A tyrosine, with its broad ring and hydrogen-bonding hydroxyl, stood between a serine and an arginine in one loop of the target, a LytR/CpsA/Psr regulator C-terminal domain-containing protein. A helical minibinder of 90 residues was varied against this target, and each mutation was compared with the best design so far, called the reference. All structures and binding effects here were computed, not measured, and may be mistaken.

Target sequence, possibly one domain of the protein: MSSFDITEKRLCINIFKFNKAYYFKHFFDDPELFQELEPYYEKASYRFKMTSAGARNKVMKYLDRKGFDPNIIEDAAPFTVEIGKYQNYGELLKNSVESYPLRDKVVLVMKDIVWVEQALVKGVLLKNYM

Starting binder: QTLAEILKEQIKNGKYPKYVSLRILMELAFLKQELKILEEFLKDDPDSEYLKEQIEEVKEEMREYRALLEEIAKKYKDNKEVQEMIKEFN

Here is the predicted structure of the unmutated complex.
Amino acid sequence: MSSFDITEKRLCINIFKFNKAYYFKHFFDDPELFQELEPYYEKASYRFKMTSAGARNKVMKYLDRKGFDPNIIEDAAPFTVEIGKYQNYGELLKNSVESYPLRDKVVLVMKDIVWVEQALVKGVLLKNYM
Amino acid sequence: QTLAEILKEQIKNGKYPKYVSLRILMELAFLKQELKILEEFLKDDPDSEYLKEQIEEVKEEMREYRALLEEIAKKYKDNKEVQEMIKEFN
Repeated sequence: MSSFDITEKRLCINIFKFNKAYYFKHFFDDPELFQELEPYYEKASYRFKMTSAGARNKVMKYLDRKGFDPNIIEDAAPFTVEIGKYQNYGELLKNSVESYPLRDKVVLVMKDIVWVEQALVKGVLLKNYM
Repeated sequence: QTLAEILKEQIKNGKYPKYVSLRILMELAFLKQELKILEEFLKDDPDSEYLKEQIEEVKEEMREYRALLEEIAKKYKDNKEVQEMIKEFN
């Protein structure tokens, strides 16, 4: 039954505010789209960075025009997971916007709720950082 | 189709060498970070067969992406931007 599939499904992109900048992580399959956003790409951390609310708004409008649903995340706690040394976290690490290695664990801020749920399936403890 | 297979085809395509180079380097950077974390965990539990197996799996995947990096470095040896990008990673 597909009579109601007129609306294009949009991929969510969560834009996280850390300190005074805005960050998101997304692997664009369209090289031309990536080229347009390349000025915002932070190579050192492999994520996009906007250093002002103006830049953030400009990127959000562009993403919206390109079929994405950009959202601003002021509180990263619901996206934050803790991964122990006996857990397979490779895909979780790749899909995190921030990581904080500790002695016997790593804390990840996941890029979206889908990846938080993947962490829960793998038995990773969800930890709220407030 | 795996990401490594997709990237290999994109190297052959030759259309976006800067983009393909960056994607390969991103995967290697994530694997290097994972390896570093696993090696620290192994220090605390040096007899863990699980940690040793995970380390070897990560190293094997790194070899796959390093081979792709060698392919693109060779194909684009005269591309200054690609060569600088690879040099900065190492």

The first trial made M26I in the binder's second helix, exchanging a flexible side chain for a branched one. The starting design had no reliable pose, so Met26 had no known partners. The mutation was predicted to be neutral, and the pose remained uncertain.

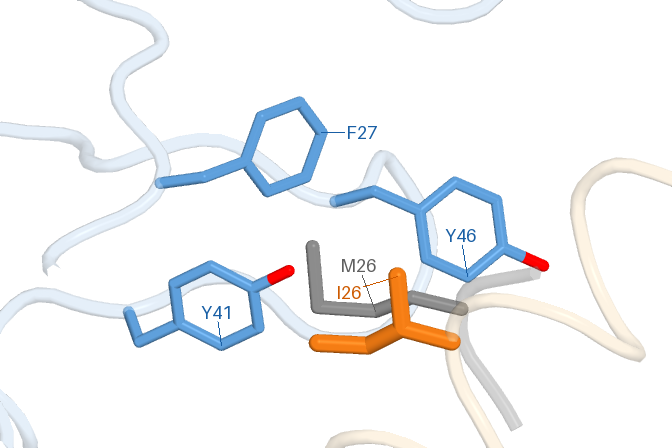
M26I near target Phe27, Tyr41 and Tyr46, with the old side chain in gray, the new one in orange and target residues in blue. In every panel, a dashed line is a polar contact in that particular model; the discussion ignores those that don't recur across predictions.

Next, E27S removed a negative charge from the neighboring position, whose contacts were equally unknown. The result was a poorer predicted binder. With neither version placed dependably, the loss could not be traced to any interaction.

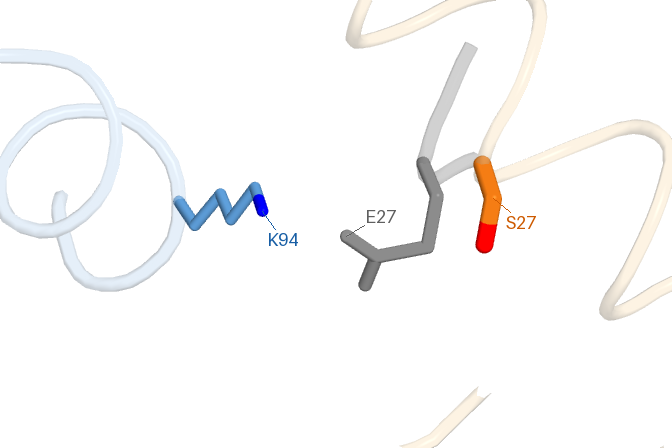
E27S beside target Lys94.

F41Q replaced an aromatic ring farther along the helix, also without assignable partners, with a polar amide. Predicted binding hardly changed, and the binder still had no settled position.

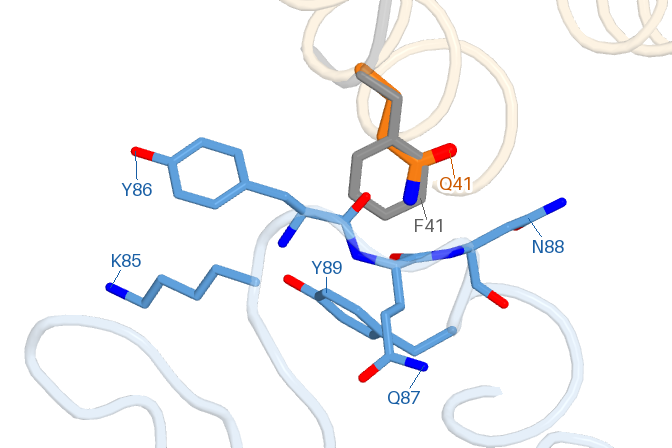
F41Q with target Lys85, Tyr86, Gln87, Asn88 and Tyr89, the old binder laid onto the new pose.

In the fourth trial, F30Y added a hydroxyl to Phe30, another ring of the unplaced helix. It was predicted to be harmless, but no credible pose emerged.

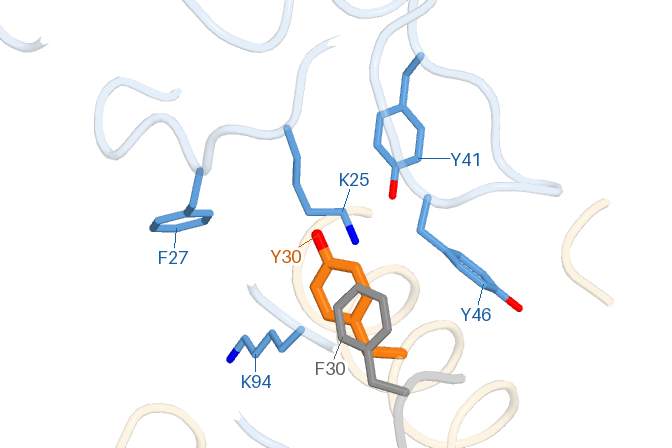
F30Y among target Lys25, Phe27, Tyr41, Tyr46 and Lys94.

Q33D substituted a short acid for Gln33, whose contacts were likewise undefined. This mutation was expected to hurt. The model again offered no trustworthy interface to explain the result, and the starting design remained the reference.

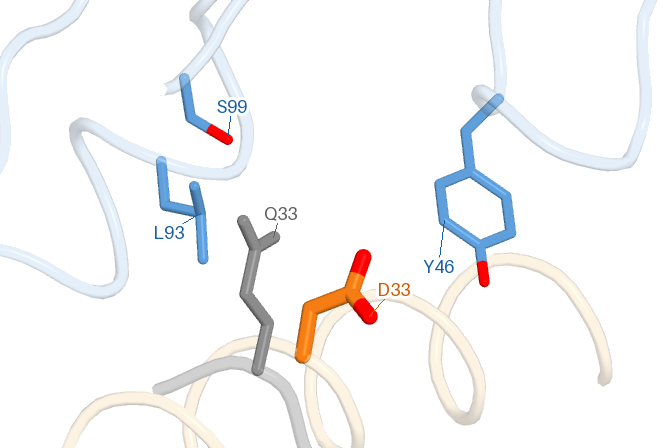
Q33D with target Tyr46, Leu93 and Ser99.

E34Y put an aromatic ring in place of the binder's Glu34, which had no established partner. The design was predicted to bind far better and became the reference. A defined pose now appeared, with the new tyrosine resting against target Tyr89, Gly90 and Leu93. Glycine has no side chain and leaves room for a flat ring to approach the backbone. Together with its nonpolar neighbors, it probably made a surface much better suited to tyrosine than to a charged glutamate.

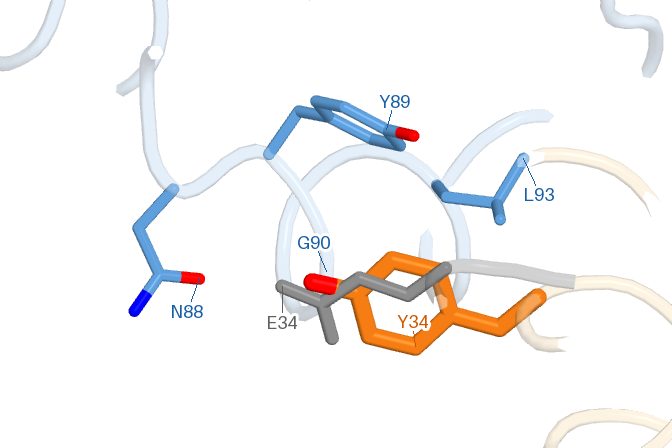
E34Y with target Asn88, Tyr89, Gly90 and Leu93.

On this new background, F30Q replaced a binder ring that lay against target Tyr46, Gly90, Leu93 and Lys94. The mutation was predicted to be strongly deleterious. Glutamine kept only the contact with Tyr46. Binder Ala29 and Gln33 also came to lean on that tyrosine, Ala29 adding a backbone hydrogen bond, but this did not compensate. A polar amide apparently could not cover the patch that the ring had spanned.

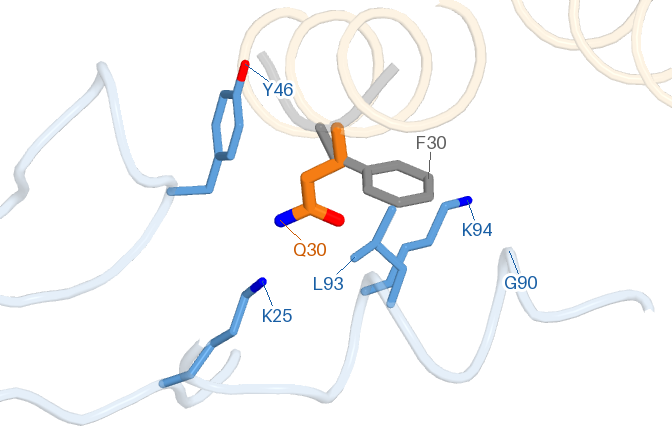
F30Q with target Lys25, Tyr46, Gly90, Leu93 and Lys94.

The eighth trial, Y19V, concerned the beginning of the same helix. There Tyr19 pressed on target Pro31 and Phe34, and its backbone formed a hydrogen bond with Gln35. The variant was a much poorer predicted binder. Valine reached only Pro31, and binder Phe30 parted from target Tyr46, although new contacts formed with Tyr46 and Lys43. The small, branched side chain was probably too short to fill the space between the proline and phenylalanine rings.

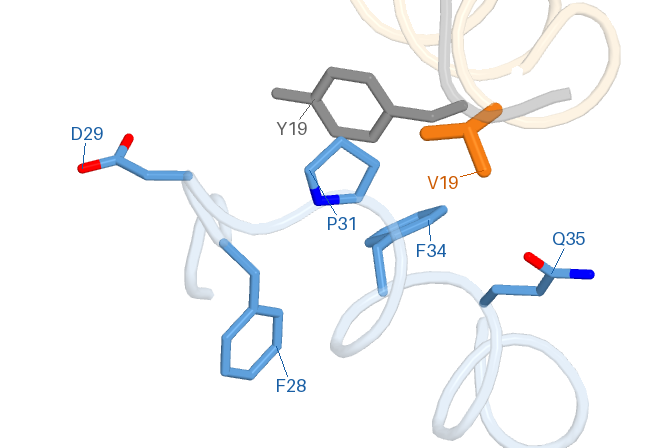
Y19V with target Phe28, Asp29, Pro31, Phe34 and Gln35.

Y19W tried a larger ring system against the same partners, target Pro31, Phe34 and Gln35. It too was expected to hurt considerably. Tryptophan still touched Pro31 and Phe34, the hydrogen bond to Gln35 disappeared, and binder Leu22 gained a contact with target Tyr41. These modest changes did not explain so large a loss, though the fused rings may have fitted awkwardly.

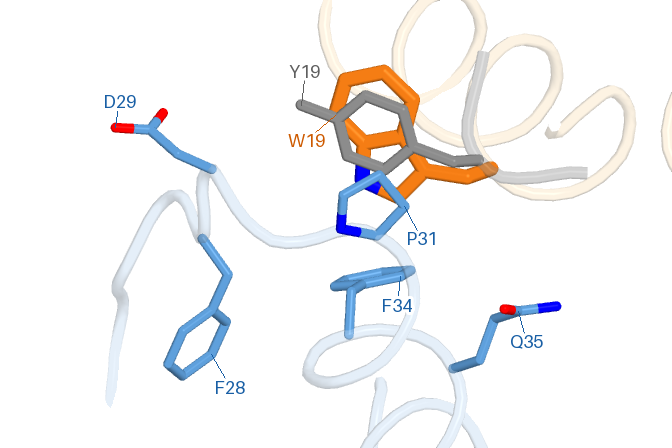
Y19W with target Phe28, Asp29, Pro31, Phe34 and Gln35.

In the binder's fourth helix, E88Q neutralized a glutamate that only grazed target Lys43. The effect was predicted to be neutral, and the reference was retained. Glutamine formed a hydrogen bond with the lysine, which may simply have matched the value of the earlier weak attraction between charges.

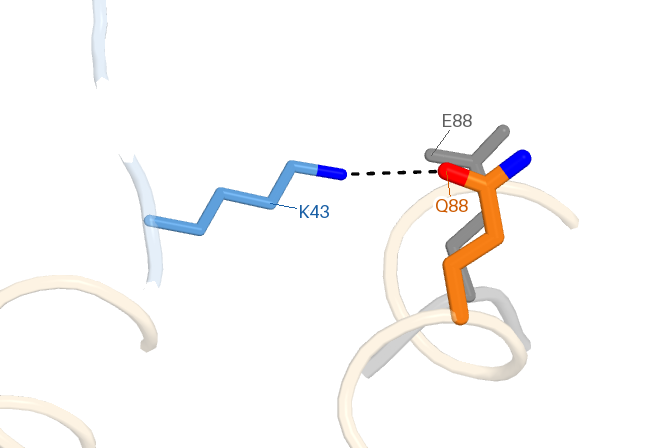
E88Q beside target Lys43.

Y19F removed just the hydroxyl from Tyr19, the binder residue contacting target Pro31, Phe34 and Gln35. The variant was predicted to bind about as well as the reference and was not carried forward. Phenylalanine stayed on Pro31 and Phe34 and also touched Asp29. The hydrogen bond to Gln35 was lost here as well, so its absence was an unlikely cause of the valine and tryptophan results. The position seemed instead to need the size and shape of a single six-membered ring.

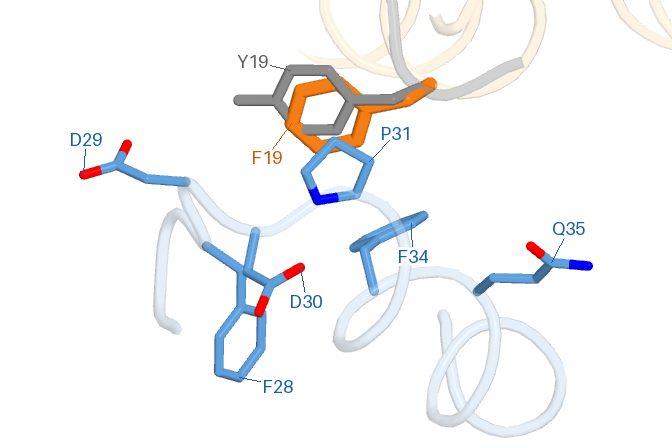
Y19F with target Phe28, Asp29, Asp30, Pro31, Phe34 and Gln35.

K18A shortened the adjacent binder lysine, which lay along target Gln35 and formed a salt bridge with Glu38. This was predicted to be very harmful. Alanine scarcely reached Gln35 and could not pair with the acid. Farther away, target Tyr46 exchanged its contact with binder Phe30 for contacts with Ala29 and Gln33. The lysine's length and charge had probably helped to seat the whole helix.

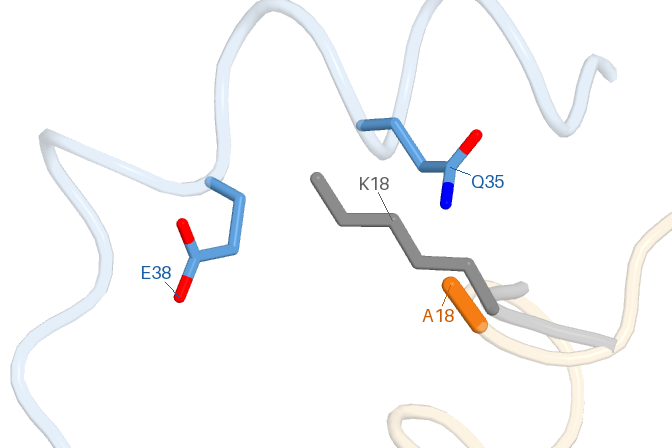
K18A with target Gln35 and Glu38.

With F30M, a flexible nonpolar chain took the place of the ring resting on target Tyr46, Gly90, Leu93 and Lys94. The design was predicted to bind far worse. Methionine kept Tyr46 and Lys94 and picked up Phe27, but like glutamine it lost Gly90 and Leu93. Hydrophobicity alone thus appeared insufficient, and the broad, rigid face of a ring was the likelier requirement.

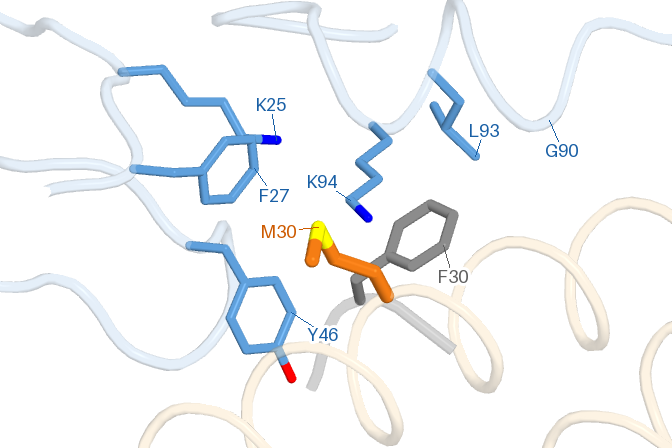
F30M with target Lys25, Phe27, Tyr46, Gly90, Leu93 and Lys94.

Y16F took the hydroxyl from a tyrosine in a binder loop, where it touched target Pro31. The mutation was predicted to be harmless, without displacing the reference. Phenylalanine contacted both Pro31 and Glu32. Elsewhere, binder Leu22 met target Tyr41, and binder Tyr34 formed a hydrogen bond with the backbone of Gly90. The added contacts brought no evident benefit, and the hydroxyl at position 16 appeared dispensable.

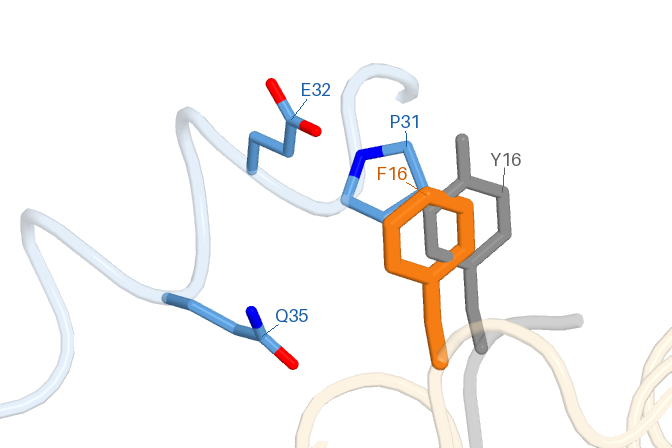
Y16F with target Pro31, Glu32 and Gln35.

In the fifteenth trial, K18Y set a large, uncharged polar residue where the lysine had lain on target Gln35 and paired with Glu38. A much poorer predicted binder resulted. Tyrosine did form a hydrogen bond with Glu38, but the packing on Gln35 was gone, and binder Phe30 again left target Tyr46. Taken with the alanine result, this suggested that a neutral hydrogen bond was no substitute for a positive charge on a long, flexible stem.

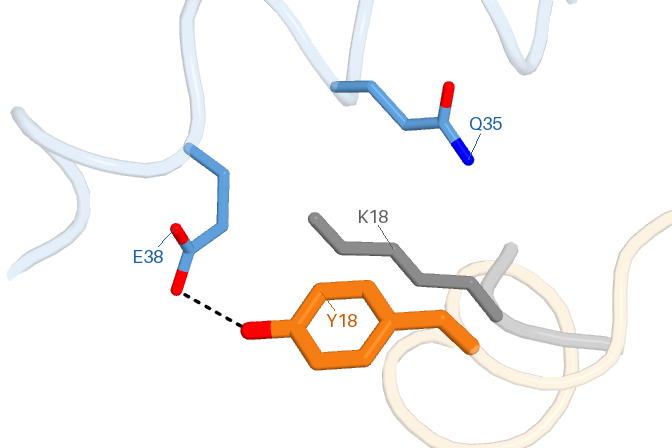
K18Y with target Gln35 and Glu38.

F41V reduced the binder ring that nestled against target Lys85, Tyr89 and Val106. It was predicted to be highly deleterious. Valine touched only Lys85 and Tyr86, and the binder shifted on the target. Binder Met26 lost target Phe34 and Tyr41, and binder Leu22 lost Glu38, while new contacts arose with target Phe27, Tyr41 and Tyr46. Phe41 probably anchored this end of the helix. The earlier indifference to F41Q had come from a design with no defined pose to lose.

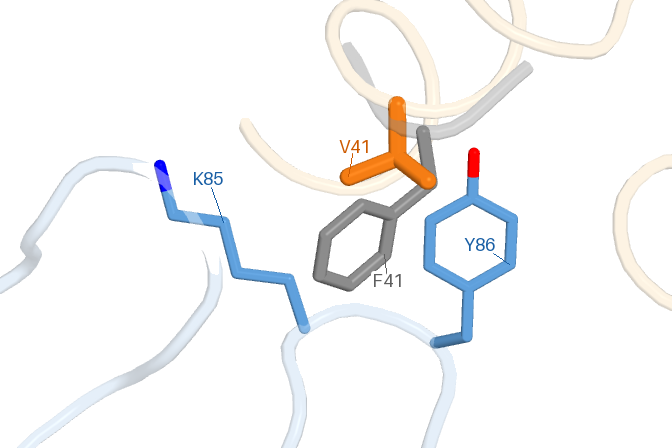
F41V with target Lys85 and Tyr86, the old binder laid onto the new pose.

F41L placed a longer aliphatic side chain at the same site, where phenylalanine met target Lys85, Tyr89 and Val106. The mutation was expected to hurt badly. Leucine held Lys85 and Tyr89 but fell short of Val106. Binder Phe30 and Leu51 lost target Tyr46 and Tyr86, respectively, and gains that included a salt bridge from binder Asp45 to target Lys85 did not offset the damage. Both aliphatic replacements missed Val106, suggesting that the full reach of the ring mattered.

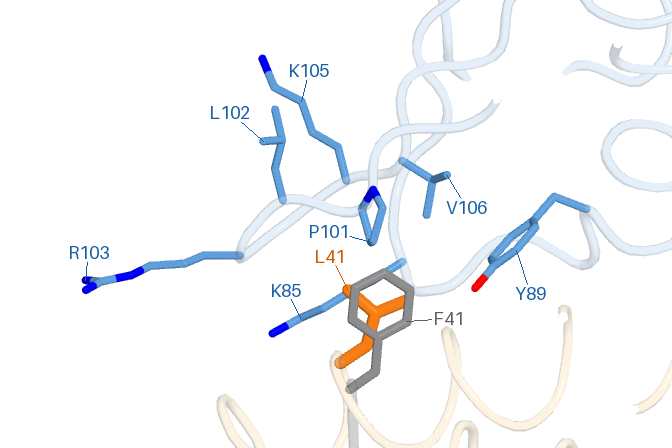
F41L with target Lys85, Tyr89, Pro101, Leu102, Arg103, Lys105 and Val106.

Q33D was then tried again, this time in the reference carrying E34Y, where Gln33 lay against target Leu93 and formed a hydrogen bond with Ser99. It was predicted to be greatly beneficial and became the reference. Aspartate gave up both partners and instead packed against and hydrogen-bonded to target Tyr46, which binder Ala29 now touched too. A short carboxylate is a good acceptor for a tyrosine hydroxyl, and it may have secured the loop beside Phe30, which kept all its contacts. The same mutation had been unfavorable in the starting design, so its value apparently depended on Tyr34 first positioning the helix.

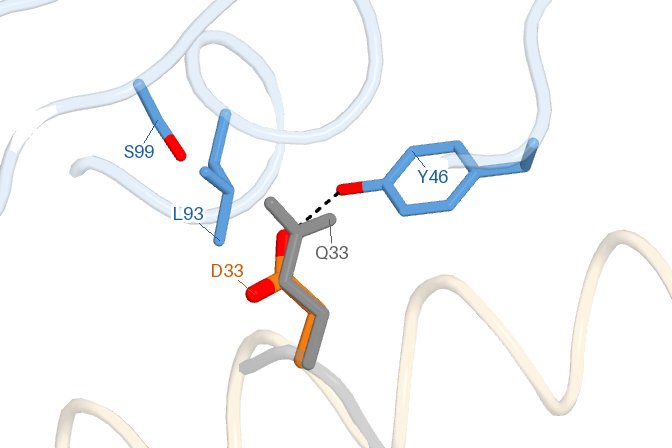
Q33D with target Tyr46, Leu93 and Ser99.

The best design overall carried just E34Y and Q33D. It was a far better predicted binder than the starting design, and its interface was modelled with confidence.

Final binder: QTLAEILKEQIKNGKYPKYVSLRILMELAFLKDYLKILEEFLKDDPDSEYLKEQIEEVKEEMREYRALLEEIAKKYKDNKEVQEMIKEFN

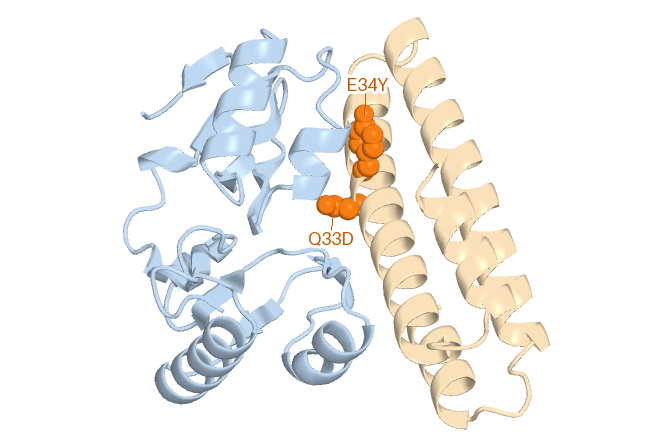
The final complex, with the target in pale blue, the binder in pale orange and the side chains that differ from the start as orange spheres.

Overall, the predictions favored a helix presenting a row of single aromatic rings. Binder Phe30 and Tyr34 shared the surface around target Gly90 and Leu93, while Phe41 reached Lys85, Tyr89 and Val106. At binder position 19, either tyrosine or phenylalanine suited target Pro31 and Phe34. Two polar residues supported this row: Lys18, paired with target Glu38, and Asp33, bonded to target Tyr46 once Tyr34 was present. Binder Leu22, Met26 and Ile37 filled in between the rings, and Glu27 formed a salt bridge with target Lys94, though none of these was varied in a defined pose. Binder positions 16 and 88 tolerated conservative changes.

In the docked helix, the predictions disfavored aliphatic or amide replacements for the rings at 19, 30 and 41 wherever these were tried, as well as the larger tryptophan at 19 and loss of the lysine at 18. They favored close fit at these anchors over extra contacts gained elsewhere.